# Nanobody against a DUF465 domain-containing protein from Acidobacteriota

The surface that the binder covers lies on the target's helices, where charged and polar side chains sit beside small greasy ones. The target is a DUF465 domain-containing protein, and the binder is a nanobody. Both the structures and the verdicts on binding here are computed predictions; nothing has been measured.

Target sequence: MSYESIKAELLKNDAEFKRLYQEHQDCEGRLESIQEQGNLSADEETQAKAIKLHKLALKDRMESIIRSHSAT

Starting design: QVQLVESGGGLVQAGGSLRLSCAASGITLSTSNTGWYRQAPGKERELVAGIIGLFGITYYADSVKGRFTISRDNAKNTVYLQMNSLKPEDTAVYYCAASRGRAGIFDYWGQGTQVTVSS

A model of the two together, with the target as the first chain:
Amino acid sequence: MSYESIKAELLKNDAEFKRLYQEHQDCEGRLESIQEQGNLSADEETQAKAIKLHKLALKDRMESIIRSHSAT
Amino acid sequence: QVQLVESGGGLVQAGGSLRLSCAASGITLSTSNTGWYRQAPGKERELVAGIIGLFGITYYADSVKGRFTISRDNAKNTVYLQMNSLKPEDTAVYYCAASRGRAGIFDYWGQGTQVTVSS
Repeated sequence: MSYESIKAELLKNDAEFKRLYQEHQDCEGRLESIQEQGNLSADEETQAKAIKLHKLALKDRMESIIRSHSAT
Repeated sequence: QVQLVESGGGLVQAGGSLRLSCAASGITLSTSNTGWYRQAPGKERELVAGIIGLFGITYYADSVKGRFTISRDNAKNTVYLQMNSLKPEDTAVYYCAASRGRAGIFDYWGQGTQVTVSS
């Protein structure tokens, strides 16, 4: 199956993958909201950094799951 | 109505520990952004630590990293701040803050609890 087909199947049928995707989308929304304010305060920068690192970890986990389905 | 009630403050010698609690009502902390702030006399209120959203993403001010730990008990709707290796510079009123929104702004604040660290 293609990468895109595996991803679509996981989004429809895998509860863990759906949760990872939803959290990744939540991270994107949080970053957008923080950054729309313009000049970030020091604590907003700290929050944004933490959210970016978490978002990256979610993406890496989702990519790993997709690759494991390609290998089988 | 949202209510945040801090407790656990007090007087402690330098090097000691305290654990602060923030009990919430009217807001579900497990899906909210929660943070601890502090304000020393003559200074602006500053971030100490926070915990974000359902996954509990934590962050800390540089001045407290490695000494303070934020945690959350979802069943009790309570957020904690474990403060170890306390220094006189940590003396302040500590405030719990919460927000339902995705922005980095907090809408609800507690009344604060005094922490005093003697040398």

Numbering is sequential along each chain, not an antibody scheme. In the starting model, the binder's N33 (CDR1) hydrogen-bonds to the target's R30. From the framework, Y37 hydrogen-bonds to D43 and L47 packs against D43 and T46. CDR2 supplies most of the rest: I52 lies on R30 and I51, F55 on E23 and H54, I57 on A50 and H54, and Y59 on T46, Q47 and A50, with a hydrogen bond to Q47. This design is the first reference, meaning the best design so far.

1. The edit is Y59F, in CDR2. Predicted affinity: a large loss. Y59 rests on the target's T46, Q47 and A50 and hydrogen-bonds to Q47. Phenylalanine keeps the ring but has no hydroxyl, so the missing hydrogen bond may be the cause. The model finds no convincing pose for the variant, and the reference stands.

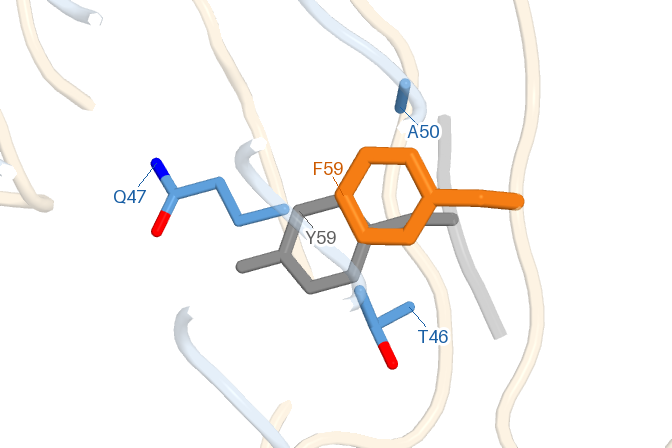
Y59F in close-up, with the old side chain gray, the new one orange and the target's T46, Q47 and A50 blue. Each close-up shows one of several predicted models, with close polar atoms joined by dashes; some don't hold up in repeat predictions, and the text doesn't count them.

2. Swapping in Y59E, at the same CDR2 position, is expected to leave a much weaker binder of the target. The tyrosine's contacts with T46, Q47 and A50 are again at stake. Glutamate is polar but has no ring to lay on them, which probably hurts. No reliable pose emerges, and the reference is unchanged.

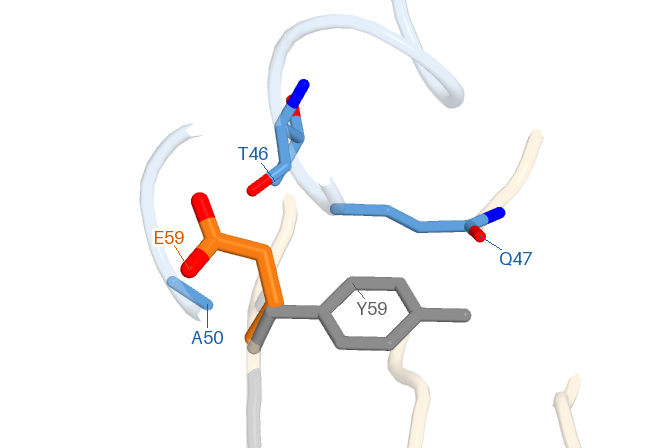
Y59E laid onto the earlier design's pose, near the target's T46, Q47 and A50.

3. In comparison to the reference, the binder carrying T31F (CDR1), F55N (CDR2) and I105N (CDR3) shows a large predicted loss of affinity. T31 only grazes the target's R30 and I105 only grazes Q37, while F55 packs against E23 and H54. Trading that ring for a small polar group is a plausible contributor, but the three edits came together and can't be separated. The reference stays.

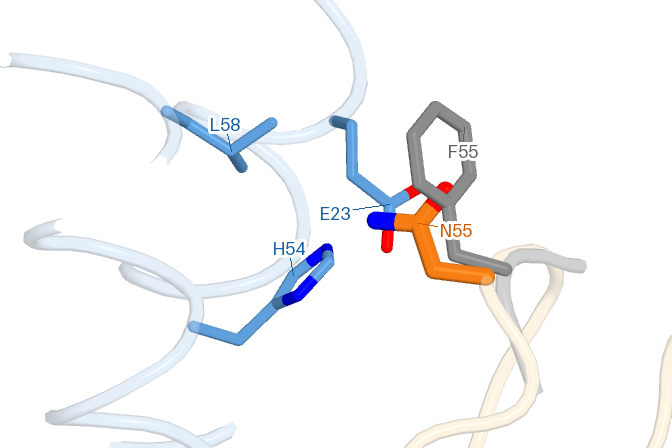
F55N laid onto the earlier design's pose, near the target's E23, H54 and L58.

4. In the modelled complex with the target, the I57V variant binds far less favorably than the reference. I57, in CDR2, packs against the target's A50 and H54. Valine is just as greasy but one carbon shorter, so it may fill this spot less well. That is a small change for so large a predicted drop, and with no dependable pose the contacts don't fully explain it. The edit is dropped.

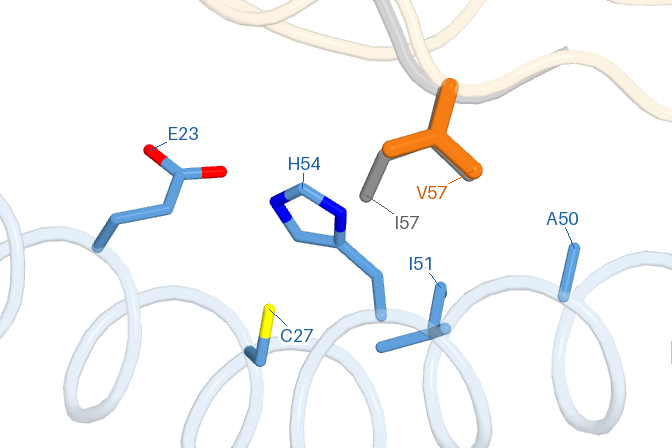
I57V laid onto the earlier design's pose, near the target's E23, C27, A50, I51 and H54.

5. For the variant with F55L and Y59Q (both CDR2) and R102K (CDR3), binding to the target probably deteriorates badly. F55 covers E23 and H54, Y59 covers T46, Q47 and A50, and R102 lies loosely near D26, G29, R30 and S33. Two aromatic rings disappear at once, which may matter more than the lysine, since that keeps the positive charge. No edit can be blamed singly, and the reference remains.

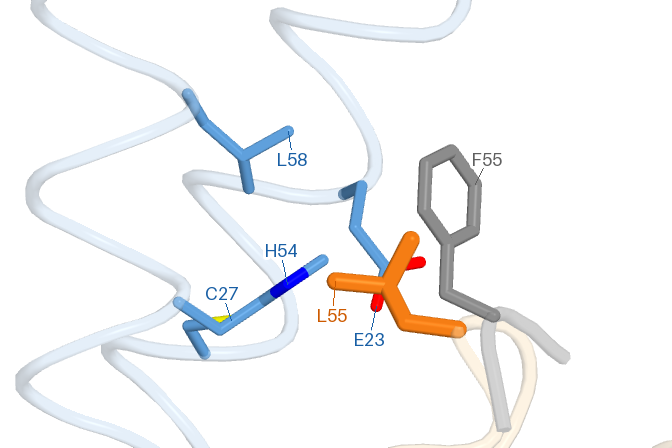
F55L laid onto the earlier design's pose, near the target's E23, C27, H54 and L58.

6. As far as predicted binding goes, R102W, in CDR3, is strongly detrimental. In the reference, R102 makes only light contact with the target's D26, G29, R30 and S33. Tryptophan puts a bulky, uncharged ring system there, and its size may be hard to accommodate. The prediction offers no trustworthy pose, and the edit is not kept.

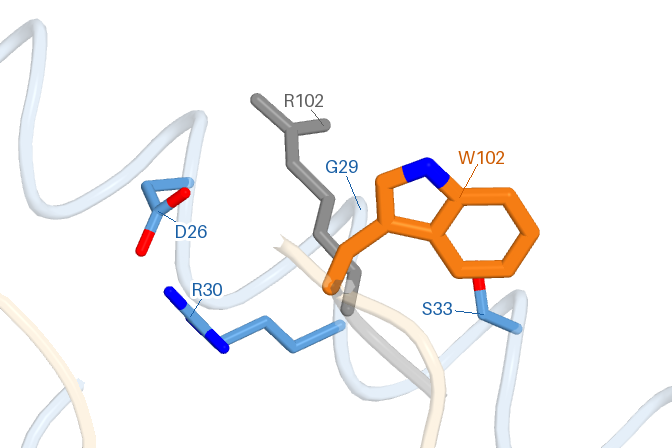
R102W laid onto the earlier design's pose, near the target's D26, G29, R30 and S33.

7. The edit is R102G, in CDR3. Predicted affinity: parity. The arginine's loose contacts shrink to a brush with the target's D26, and the whole pose shifts. In the new pose, the binder's I57 also reaches L53 and its A103 packs against I51, which may offset what the side chain gave. Without a gain, the edit is not carried forward.

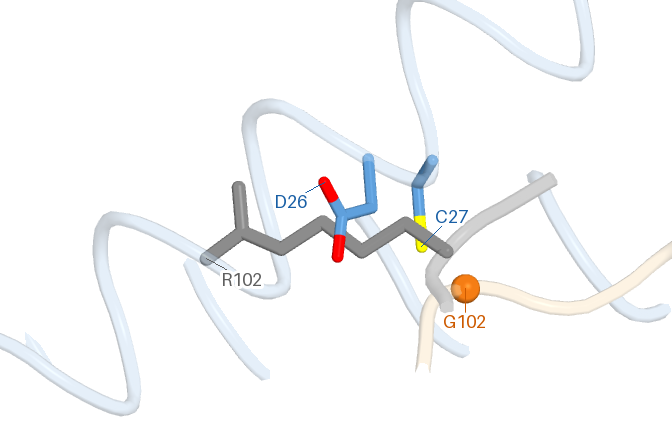
R102G in the new pose with the old binder laid onto it, near the target's D26 and C27.

8. Swapping in G101I, in CDR3, is expected to leave a stronger binder of the target. G101 merely skims the target's R30, whereas I101 packs against E23, D26 and C27. Nearby, L54 now packs on E23, R102 on D26 and I57 on L53. The likely reason is that a greasy side chain covers surface that glycine leaves bare. G101I is carried forward in the new reference.

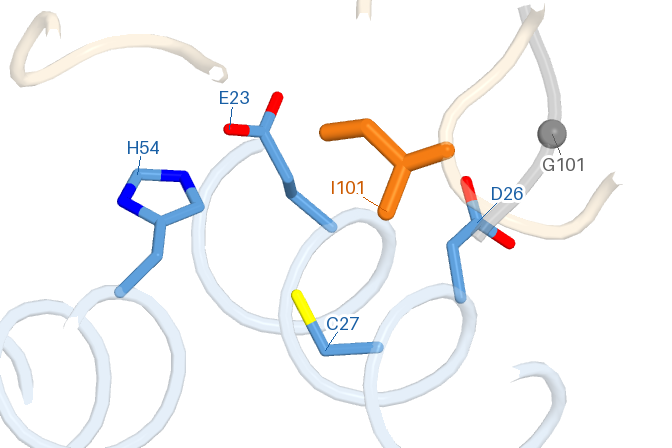
G101I in the new pose with the old binder laid onto it, near the target's E23, D26, C27 and H54.

9. In comparison to the reference, the binder carrying I57L, in CDR2, shows a large predicted loss of affinity. I57 now packs against the target's A50, L53 and H54. Leucine is equally greasy and the same size but branches differently, so shape may be the issue in this setting. No solid pose is available to test that idea. The reference holds.

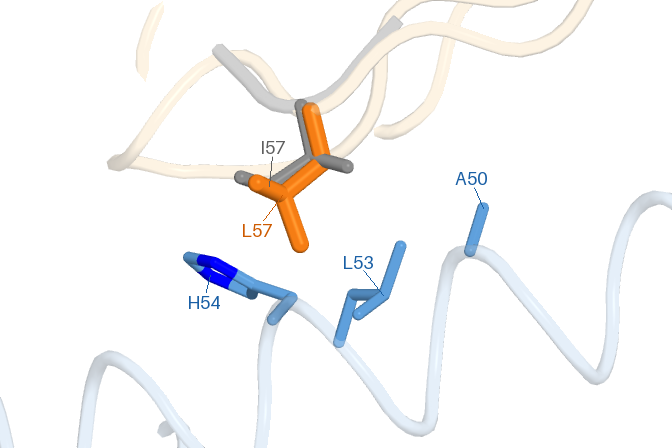
I57L laid onto the earlier design's pose, near the target's A50, L53 and H54.

10. In the modelled complex with the target, the R102F variant binds far less favorably than the reference. In this reference, the CDR3 arginine forms a salt bridge with the target's D26, packs on it, and has its side chain hydrogen-bonded to the backbone of Q25. Phenylalanine has no charge to pair with D26, a likely cost. The pose is not credible, and the edit is dropped.

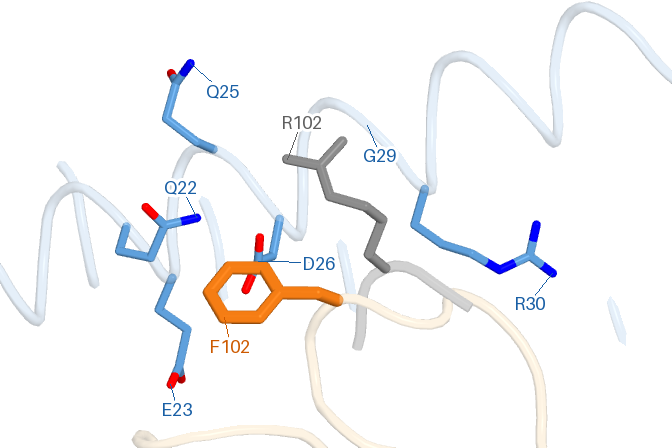
R102F laid onto the earlier design's pose, near the target's Q22, E23, Q25, D26, G29 and R30.

11. For the G104I variant, binding to the target probably deteriorates badly. G104, in CDR3, hydrogen-bonds to the target's R30 through its backbone. Isoleucine adds bulk where there was no side chain, and that may disturb this close contact. The model cannot place the variant with confidence, so the reference stays.

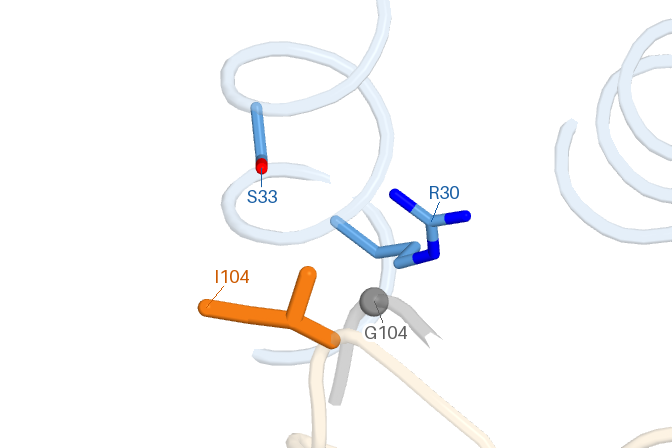
G104I laid onto the earlier design's pose, near the target's R30 and S33.

12. As far as predicted binding goes, the combination of I52T and G53F (CDR2) with G104Y (CDR3) is strongly detrimental. I52 packs on the target's I51, G53 lightly touches E23 and H54, and G104 holds R30 by its backbone. Two glycines gain large rings, so crowding is a fair suspicion, though the edits can't be told apart. No usable pose results, and none of them is kept.

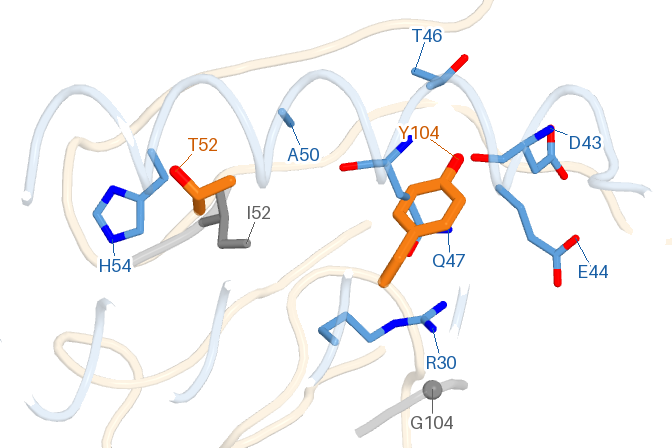
G104Y and I52T laid onto the earlier design's pose, near the target's R30, D43, E44, T46, Q47, A50 and H54.

13. The edits are F55Y (CDR2) with I101E and F106S (CDR3). Predicted affinity: a large loss. F55 now packs against the target's L20, H54, A57, L58 and R61, I101 lies on E23, D26 and C27, and F106 just reaches Q47. I101E brings a negative charge towards two acids, E23 and D26, which probably repel it. The other two edits may contribute as well. The reference is unchanged.

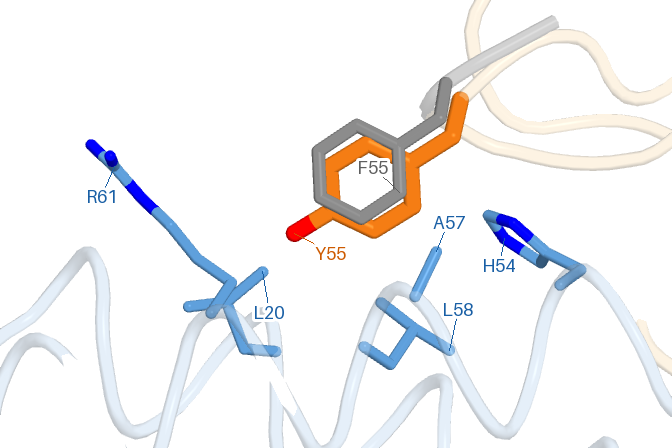
F55Y laid onto the earlier design's pose, near the target's L20, H54, A57, L58 and R61.

14. Swapping in L54G (CDR2) with I101T and A103V (CDR3) is expected to leave a weaker binder of the target. The pose shifts. G54 gives up its packing on R19 and E23 and its backbone hydrogen bonds to E23 and H54. T101 swaps packing on E23, D26 and C27 for a backbone hydrogen bond to R30. V103 does gain packing on R30, I34, Q47 and I51, but N33 and Y37 lose their hydrogen bonds to Q47. Less greasy cover at 54 and 101 may explain the drop, which no single edit can claim. The reference stays.

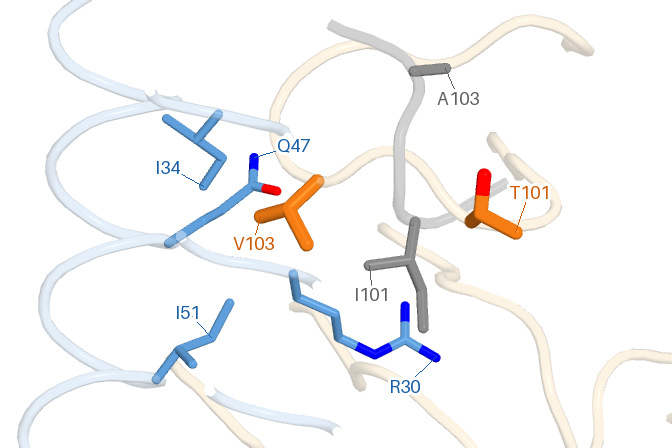
I101T and A103V in the new pose with the old binder laid onto it, near the target's R30, I34, Q47 and I51.

15. In comparison to the reference, the binder carrying N33I, in CDR1, shows a predicted gain in affinity. N33 hydrogen-bonds to the target's Q47, while I33 packs on I51, a greasy partner that suits it better, which may be the reason. Y59 picks up a hydrogen bond to Q47 and S99 one to R30. In exchange, Y37 loses its bond to Q47 and I57 its packing on A50. N33I joins G101I in the new reference.

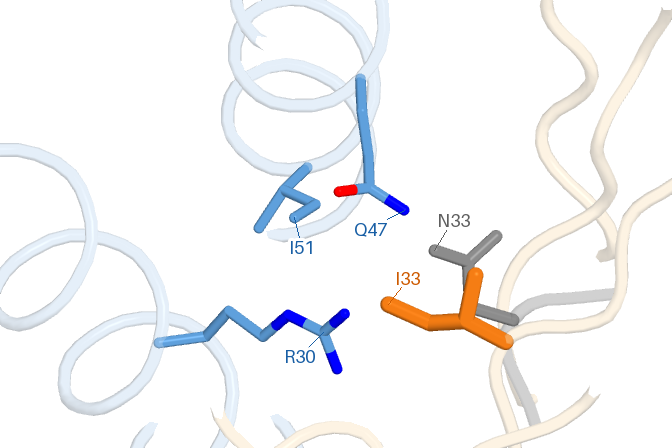
N33I in close-up, near the target's R30, Q47 and I51.

16. In the modelled complex with the target, the F55S variant binds far less favorably than the reference. F55, in CDR2, covers the target's L20, H54, A57, L58 and R61. Serine is small and polar, so it probably leaves the greasy part of that patch uncovered. The model gives no firm pose, and the edit is not kept.

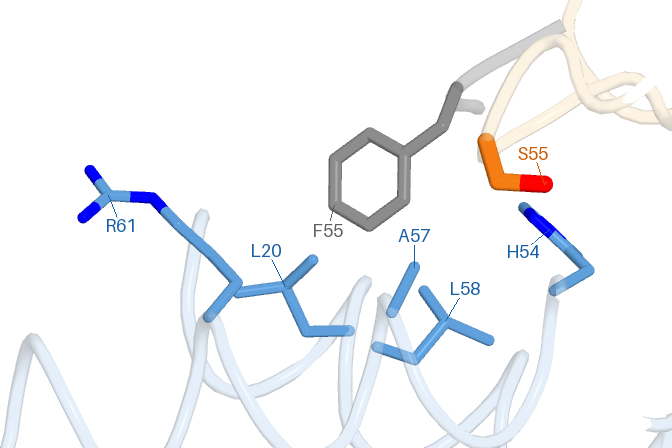
F55S laid onto the earlier design's pose, near the target's L20, H54, A57, L58 and R61.

17. For the variant with I57L (CDR2), A103R and I105S (both CDR3), binding to the target probably improves. I57 packs only on H54 in this reference, and L57 reaches A50, L53 and H54. R103 keeps the backbone hydrogen bond to R30 that A103 makes, S105 grazes R30 as I105 does, and Y59 loses its packing on T46. The wider greasy contact at 57 may help, but the edits were never separated. All three join N33I and G101I in the new reference.

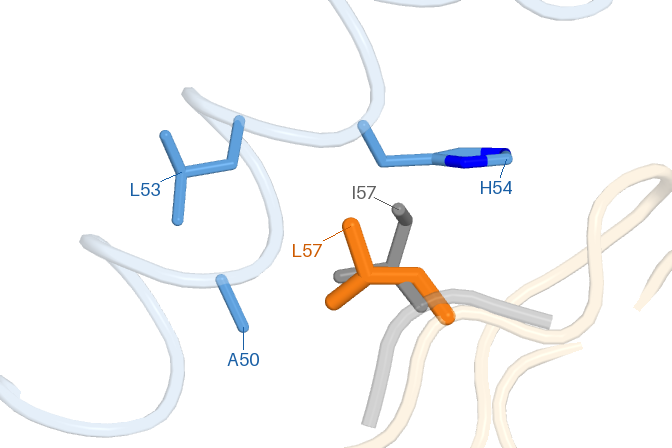
I57L in close-up, near the target's A50, L53 and H54.

18. As far as predicted binding goes, I33S (CDR1) with L54E and F55W (both CDR2) is strongly detrimental. S33 trades packing on R30 and I51 for a hydrogen bond to R30. L54 packs on R19, L20 and E23, but E54 holds nothing steadily, perhaps because its charge is repelled by E23. W55 packs on E23, D26, C27 and H54 and hydrogen-bonds to H54, yet leaves L20, A57, L58 and R61. The shares can't be divided, and the reference stands.

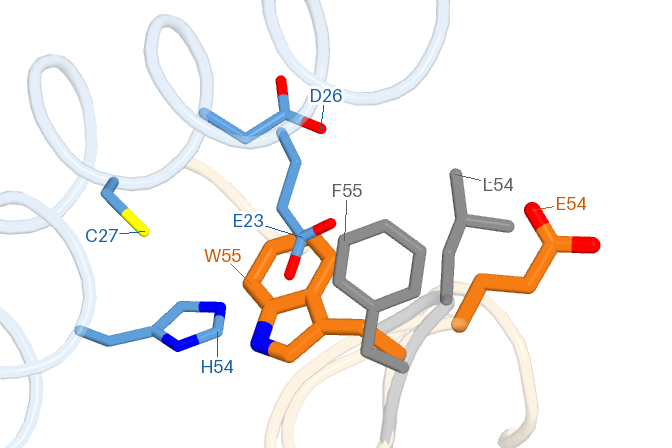
F55W and L54E in the new pose with the old binder laid onto it, near the target's E23, D26, C27 and H54.

19. The edits are L54N (CDR2) with I101L and R102Y (CDR3). Predicted affinity: a large loss. N54 hydrogen-bonds to E23 but no longer packs on R19, L20 and E23. L101 keeps its packing on E23, D26 and C27 but not its backbone hydrogen bond to R30. Y102 still packs on D26, but, being uncharged, it cannot keep the salt bridge, a probable part of the cost. The edits are not isolated, and none is kept.

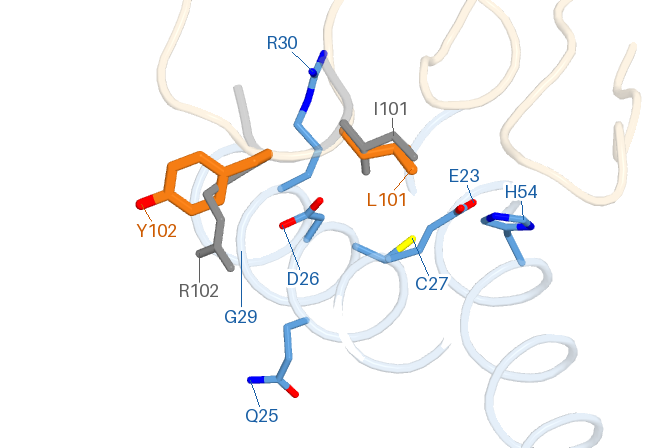
I101L and R102Y in close-up, near the target's E23, Q25, D26, C27, G29, R30 and H54.

The best design overall is therefore the one from round 17, carrying N33I, I57L, G101I, A103R and I105S. It is predicted to bind far more strongly than the starting design, with a confidently modelled interface.

Final design: QVQLVESGGGLVQAGGSLRLSCAASGITLSTSITGWYRQAPGKERELVAGIIGLFGLTYYADSVKGRFTISRDNAKNTVYLQMNSLKPEDTAVYYCAASRIRRGSFDYWGQGTQVTVSS

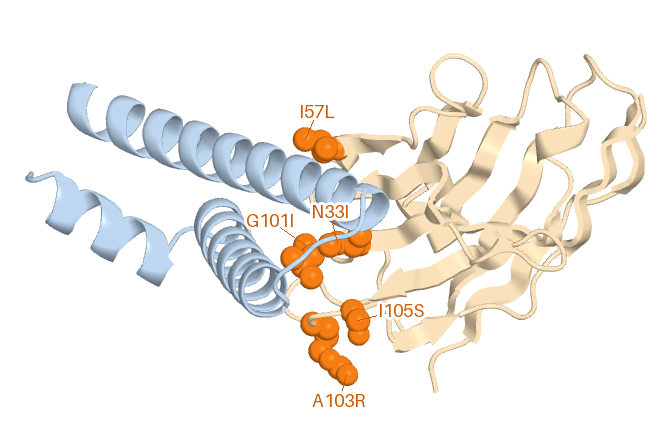
The whole final complex, with the target pale blue, the binder pale orange and the side chains that differ from the start as orange spheres.

What this target wants from a binder, as far as the predictions go, is greasy cover flanked by a few well-placed polar contacts. Position 55 favors phenylalanine over the target's L20, H54, A57, L58 and R61. Serine alone is predicted to cost a great deal, and asparagine, leucine, tyrosine and tryptophan all fared badly in company. Position 101 favors isoleucine against E23, D26 and C27. Threonine, glutamate and leucine there all came with losses, but never alone. Position 33 favors isoleucine on I51 over asparagine. Leucine at 54 looks worth keeping, though its replacements were only tried in groups.

Tyrosine at 59 appears to need both its ring and its hydroxyl, although the hydrogen bond to Q47 is not present in every reference. Arginine at 102 suits D26 once isoleucine is at 101. Large aromatic side chains there did poorly, while glycine, tried only before that change, made no difference. Glycine at 104 is best left alone, since isoleucine is predicted to do serious harm.

Position 57 needs a greasy side chain, but the choice depends on its surroundings: leucine fails in round 9 and sits in the improved design of round 17. Whether it, A103R or I105S brings that gain remains open. Above all, the predictions advise against placing negative charge near E23 and D26, or small polar groups where the greasy patch needs cover.